# Interface substitutions in a minibinder against a PadR family regulator

The target is the PadR family transcriptional regulator from the Terrabacteria group: MIEKTQLLKGVLEGAILGIISEKETYGYKLLDKLKQNGFLIGDGSIYPLLLRMEKKELIKGEMRPSSDGPNRKYYSLTEKGEQSLLEFKHFWDSVNKAVKKSIYTKDDDYKNETIS

The starting design is a 77-residue minibinder: PSPIAREVEKIAADAEKEVIKLARKGKRKKALKVAKKASKRQQKLALKDIEEGGADEDQDEILSAMFFVDPLIYALQ

The site comprises the target's N-terminal region (Met1 to Leu12), a loop (Leu40 to Gly42) and the following helix (Asp43 to Lys55). The binder meets it with helices 2 and 3. All structures and binding effects described here are computed, not measured.

Each mutant is compared with its parent, the best design up to that point. Residues belong to the binder unless identified as the target's.

## Glu9→Met/Gln43→Met/Ile62→Met

Following Glu9→Met/Gln43→Met/Ile62→Met, the design is predicted to bind more strongly. On helix 2, Met43 gives up glutamine's hydrogen bond to the target's Asp43 backbone, but keeps contact with target Gly44 and Pro48 and adds Tyr47. A flexible nonpolar chain plausibly suits these ring surfaces. Met9, on helix 1, only grazes target Ile2, and Met62, on helix 3, makes no lasting contact. Elsewhere, Asp56 gains a salt bridge to target Arg52. No substitution can be credited alone, and all three are carried forward.

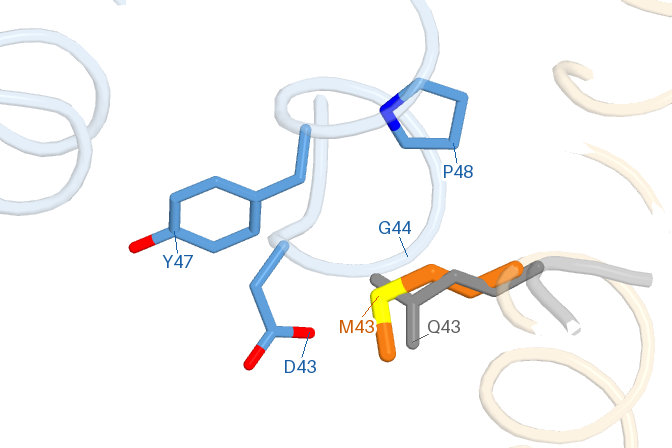
Gln43→Met beside target Asp43, Gly44, Tyr47 and Pro48, with the old side chain gray, the new one orange and target residues blue. Here and below, any dashes link polar atoms that lie close in one sampled model; the text follows the consensus of the predictions, so the two can differ.

## Ile50→Ala/Phe67→Tyr/Phe68→Val

The binder with Ile50→Ala/Phe67→Tyr/Phe68→Val should bind less avidly than the parent, according to the prediction. Ala50, on helix 2, no longer reaches target Pro48. On helix 3, Phe67 lies against target Thr5, Leu8, Lys9, Leu12 and Ser45, whereas tyrosine retains only Leu8 of these and hydrogen-bonds to the target's Leu40 backbone. Val68 loses target Met1 and Thr5. The binder shifts position, and reduced nonpolar packing is a likely cost.

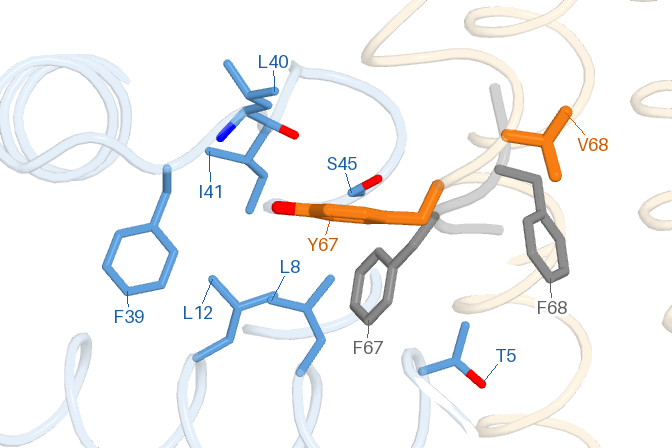
Phe67→Tyr/Phe68→Val among target residues including Thr5, Leu8, Leu12 and Leu40.

## Met66→Ser

The Met66→Ser mutant, set against the parent, is a much weaker predicted binder. Methionine on helix 3 only brushes target Gly44, Ser45 and Pro48. Serine gains a hydrogen bond to target Ser45, but Leu63 loses target Pro48 and Arg52, and Asp56 loses its salt bridge. Methionine's bulk may therefore support the surrounding interface in a way that one hydrogen bond cannot replace.

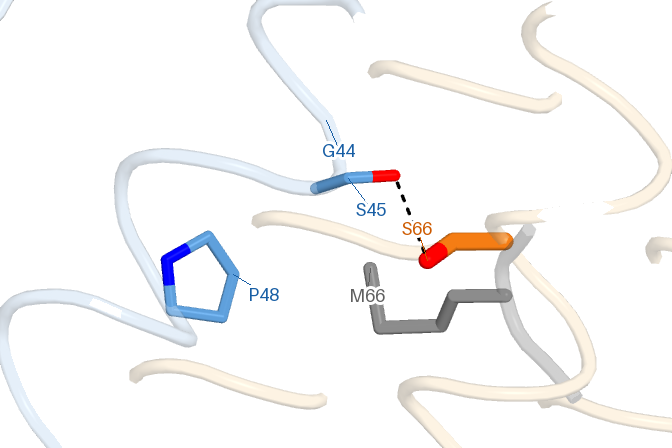
Met66→Ser beside target Gly44, Ser45 and Pro48.

## Asp60→Trp

For this binder, Asp60→Trp greatly hinders predicted binding. Asp60, on helix 3, forms salt bridges with both Lys9 and Arg52 of the target. Tryptophan removes the charge and probably crowds this basic patch, although the mutant cannot be placed reliably and its contacts are unknown.

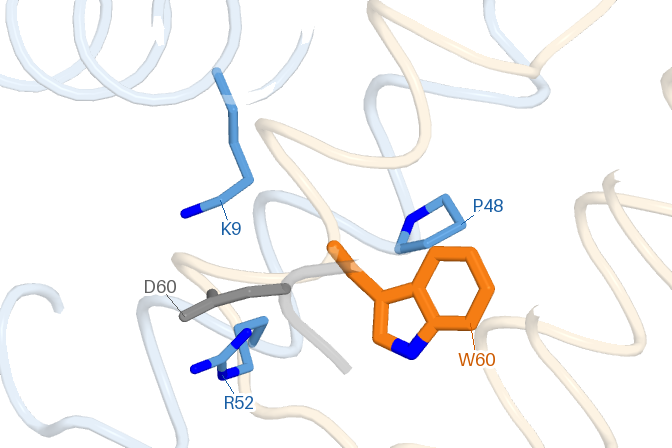
Asp60→Trp laid onto the parent's pose, with target Lys9, Pro48 and Arg52.

## Asp56→Glu/Gln59→Leu/Asp70→Val

Our model suggests that Asp56→Glu/Gln59→Leu/Asp70→Val severely hinders recognition of the target. All three lie on helix 3. Glu56 keeps the salt bridge to target Arg52 but loses the backbone hydrogen bond, while Leu59 still rests against that arginine. Val70 touches target Leu40 and Ile41 but cannot reproduce aspartate's hydrogen bonds to the target's Gly42 backbone and Ser45. These polar losses may outweigh the added nonpolar contact.

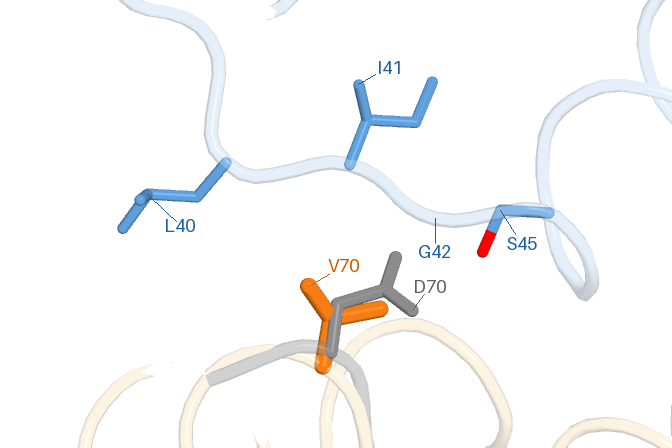
Asp70→Val beside target Leu40, Ile41, Gly42 and Ser45.

## Glu51→Gln/Glu61→Ala/Asp70→Asn

Following Glu51→Gln/Glu61→Ala/Asp70→Asn, the design is expected to bind far more weakly. Gln51, on helix 2, stays against target Leu51 but loses the salt bridge to target Lys55. Ala61, on helix 3, gives up only marginal contacts. Asn70 keeps the hydrogen bond to target Ser45 but not that to Gly42. Removing three negative charges may be unfavorable at a site with several basic residues, though the individual effects are unresolved.

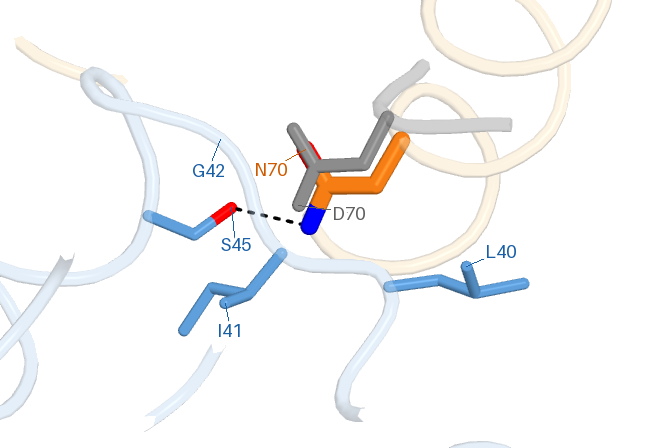
Asp70→Asn beside target Leu40, Ile41, Gly42 and Ser45.

## Leu47→Lys/Ser64→Asn/Asp70→Gln

The binder with Leu47→Lys/Ser64→Asn/Asp70→Gln is predicted to bind much less avidly than the parent. Lys47 brings charge to a nonpolar contact on helix 2 and loses target Pro48. Asn64, on helix 3, exchanges serine's hydrogen bonds with target Thr5 and Gln6 for one to the target's Lys9 backbone. Gln70 retains both hydrogen bonds but leaves target Ile41. Preserving those two bonds is thus insufficient in this combination.

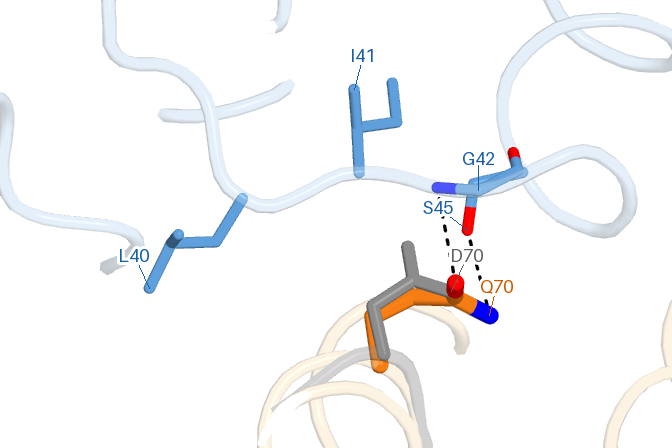
Asp70→Gln beside target Leu40, Ile41, Gly42 and Ser45.

## Asp70→Ser

Set against the parent, the Asp70→Ser mutant is a weaker binder in the model. Serine, shorter and uncharged, maintains none of aspartate's contacts with target Ile41, Gly42 and Ser45. This isolated substitution suggests that Asp70 anchors the binder where the target's loop enters a helix, a setting that often favors a carboxylate.

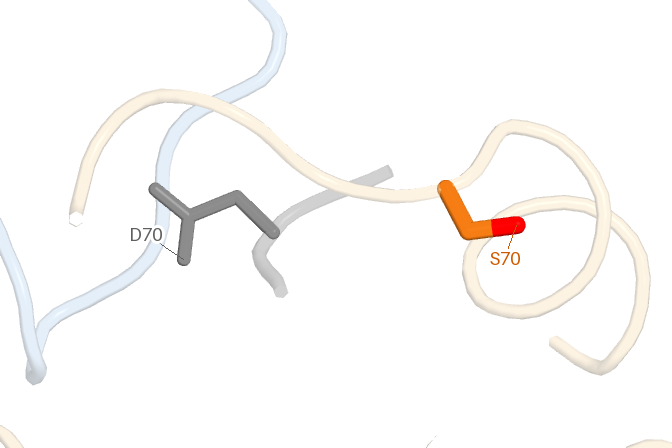
Asp70→Ser with the parent laid onto the new pose and no target residue close enough to draw.

## Ile50→Tyr

For this binder, Ile50→Tyr sharply reduces computed binding. Isoleucine fits against target Pro48, Leu51 and Arg52, whereas tyrosine contacts target Leu51 and Lys55. Other bonds to that lysine appear, but Leu47 loses target Leu51 and Asp56 loses its backbone hydrogen bond to target Arg52. The aromatic ring seems too large to preserve the original fit.

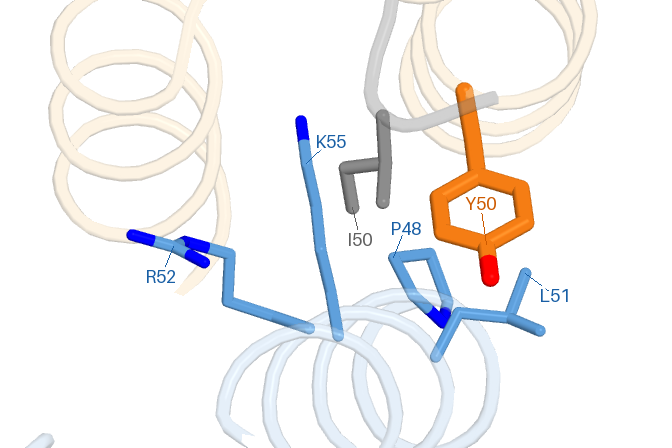
Ile50→Tyr beside target Pro48, Leu51, Arg52 and Lys55.

## Ala65→Arg

Our model suggests that Ala65→Arg enhances recognition of the target. Alanine on helix 3 scarcely reaches target Thr5, while arginine lies against target Ile2. Arg65 forms no salt bridge with the target, so the benefit may come from its long aliphatic stem, or from accompanying contacts between Ile50 and target Lys55. This mutant becomes the parent.

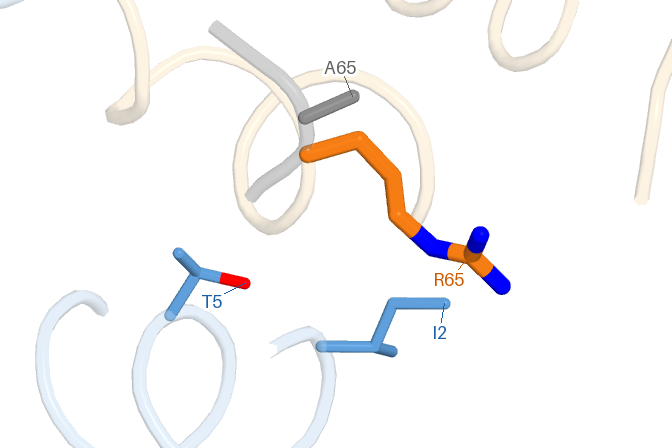
Ala65→Arg beside target Ile2 and Thr5.

## Met43→Lys/Glu51→Asp/Arg65→Ala

Following Met43→Lys/Glu51→Asp/Arg65→Ala, predicted binding is weaker. Lys43 preserves methionine's packing and adds a salt bridge to target Asp43. However, the shorter Asp51 only skims target Leu51, and Ala65 relinquishes target Ile2. The new charge pair apparently fails to offset these losses.

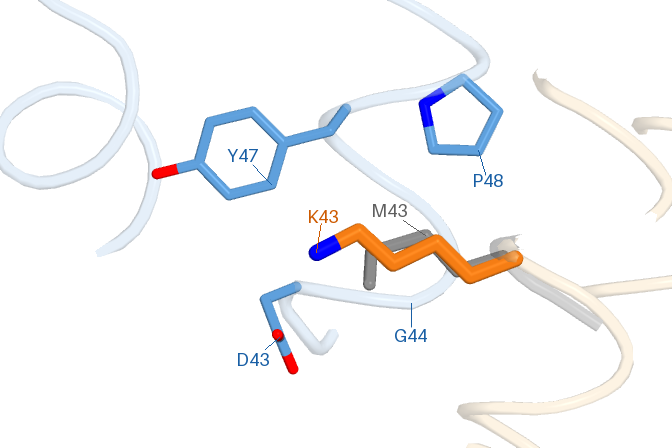
Met43→Lys beside target Asp43, Gly44, Tyr47 and Pro48.

## Pro71→Glu

The binder with Pro71→Glu is expected to bind more avidly than the parent. Proline has no persistent target contact, whereas glutamate rests against target Thr5. Gln59 also engages target Arg52 and Met66 settles onto target Pro48, although Ile50 loses target Lys55. Because proline lacks a backbone hydrogen-bond donor, its replacement may also make helix 3 more regular. Glu71 is carried forward.

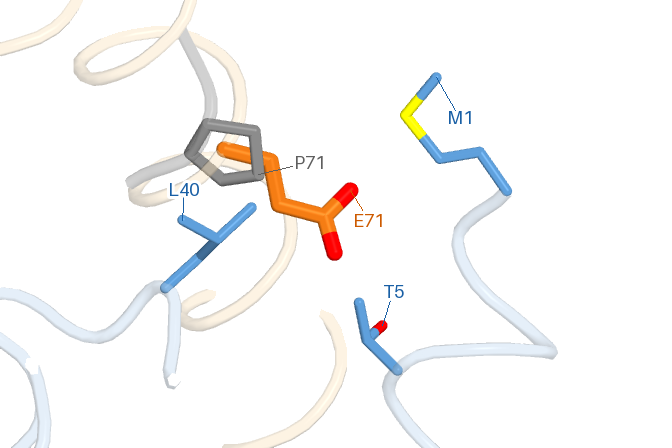
Pro71→Glu beside target Met1, Thr5 and Leu40.

## Glu61→Ser

The Glu61→Ser mutant is modelled as a roughly equivalent binder to the parent. Neither side chain holds a contact with the target, which probably explains the tolerance. Neighboring Asp60 loses its salt bridge to target Lys9 without evident cost. The parent keeps Glu61.

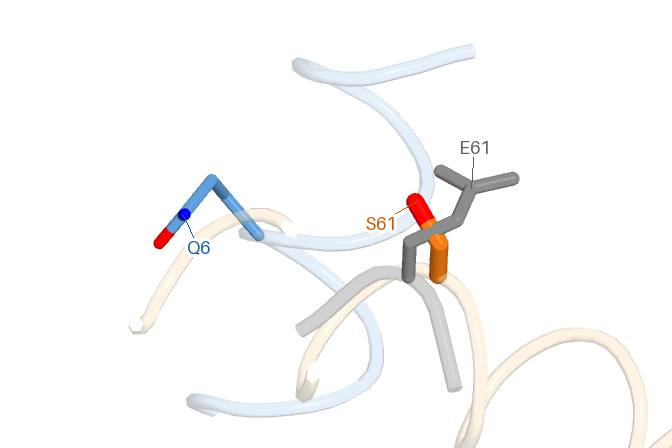
Glu61→Ser near target Gln6.

## Phe68→Trp

For this binder, Phe68→Trp is predicted to be essentially binding-neutral. Phenylalanine grazes target Met1, Ile2 and Thr5, and tryptophan touches target Met1 and Thr5 just as lightly. The larger ring appears to find no additional packing, and Phe68 is retained.

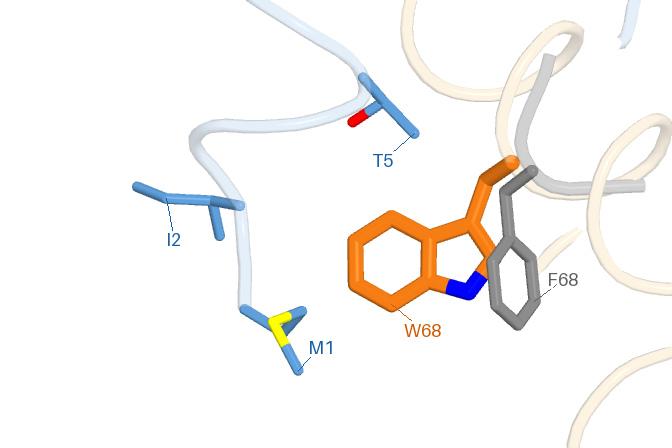
Phe68→Trp beside target Met1, Ile2 and Thr5.

## Leu47→Phe/Glu51→Leu/Asp70→Ala

Our model suggests that Leu47→Phe/Glu51→Leu/Asp70→Ala strongly impairs recognition. In the parent, Leu47 and Glu51 both contact target Leu51, while Asp70 holds the target's loop. Alanine cannot supply aspartate's side-chain hydrogen bonds, but no dependable structure of the complex emerges, so the cause remains uncertain.

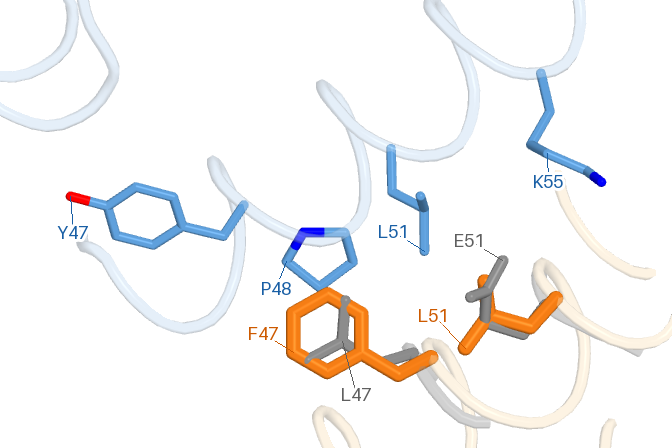
Leu47→Phe/Glu51→Leu with target Tyr47, Pro48, Leu51 and Lys55.

## Leu47→Phe/Gln59→Tyr/Phe68→Tyr

Following Leu47→Phe/Gln59→Tyr/Phe68→Tyr, the design is computed to bind more weakly. Phe47 adds target Tyr47 to leucine's contacts, and Tyr68 settles against target Ile2. Tyr59, however, trades the hydrogen bond to target Arg52 for one to the target's Leu49 backbone, while Leu63 loses both of those residues. Disruption around target Arg52 may outweigh the new aromatic packing.

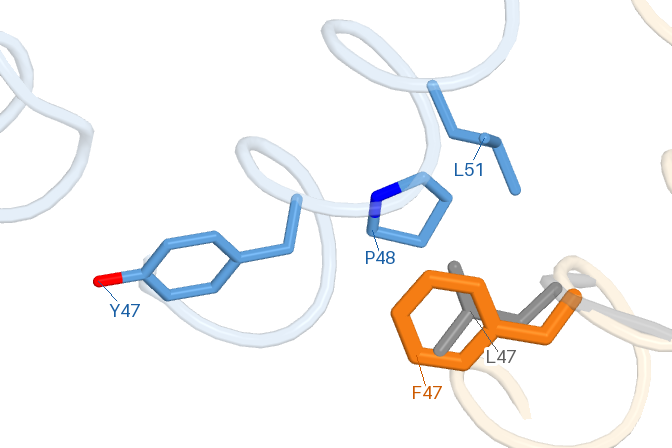
Leu47→Phe beside target Tyr47, Pro48 and Leu51.

## Asp70→Gln

The binder with Asp70→Gln alone should, by prediction, bind far less avidly than the parent. Glutamine keeps the hydrogen bond to the target's Gly42 backbone but loses target Ile41 and Ser45, suggesting that aspartate's length and charge suit this position. The contacts do not explain why glutamine costs more here than serine did in an earlier parent.

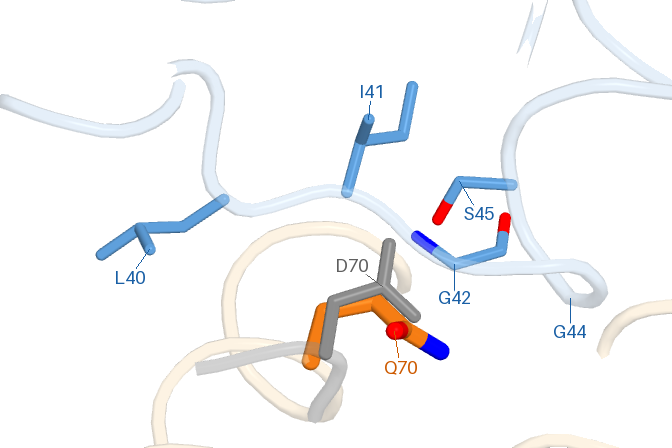
Asp70→Gln beside target Leu40, Ile41, Gly42, Gly44 and Ser45.

## Met43→Tyr/Leu47→Lys/Arg65→Ala

The Met43→Tyr/Leu47→Lys/Arg65→Ala mutant, set against the parent, is a weaker predicted binder. Tyr43 matches methionine's contacts with target Gly44 and Pro48. Lys47 loses target Pro48 and hardly reaches target Leu51, and Ala65 loses target Ile2. Diminished packing on both helices is the likely explanation, and the parent stands.

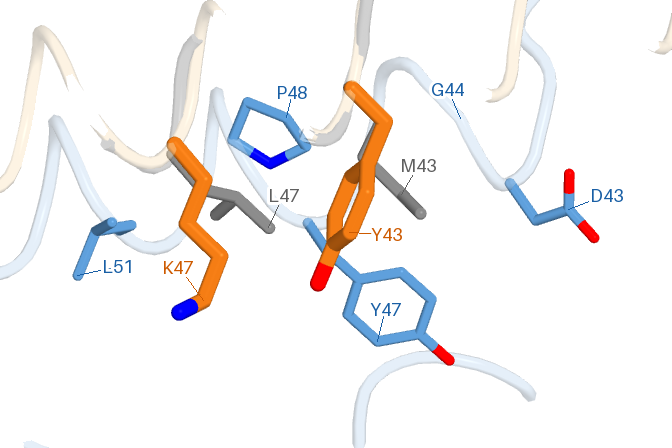
Met43→Tyr/Leu47→Lys beside target Asp43, Gly44, Tyr47, Pro48 and Leu51.

## The final design and the target's preferences

The best design carries Glu9→Met/Gln43→Met/Ile62→Met/Ala65→Arg/Pro71→Glu. Its interface is confidently modelled, and it is predicted to bind far better than the starting design.

Its sequence is: PSPIAREVMKIAADAEKEVIKLARKGKRKKALKVAKKASKRQMKLALKDIEEGGADEDQDEMLSRMFFVDELIYALQ

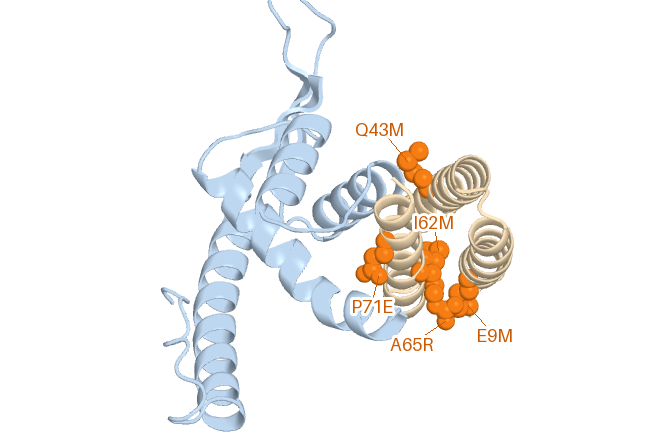
The final complex, with the target pale blue, the binder pale orange and side chains that differ from the start as orange spheres.

On helix 2, the predictions favor medium-sized nonpolar side chains, with Met43, Leu47 and Ile50 covering the surface around target Pro48 and Leu51. On helix 3, they favor Asp56, Gln59 and Asp60 as polar partners for target Arg52, supported by the packing of Leu63, Met66 and Phe67. Asp70 is preferred beside the target's loop, as every mutant replacing it fares worse. The long side chains of Arg65 and Glu71 extend the interface onto target Ile2 and Thr5, while positions 61 and 68 tolerate serine and tryptophan, respectively.

The preferences at positions 50, 60, 65, 66, 70 and 71 rest on single substitutions; the others are inferred from contacts and combined mutants. The predictions argue against large aromatics at 50 or 60, a small polar residue at 66, any tested replacement of Asp70 and, less certainly, lysine at 47. They also disfavor gaining a hydrogen bond or salt bridge at the expense of established packing.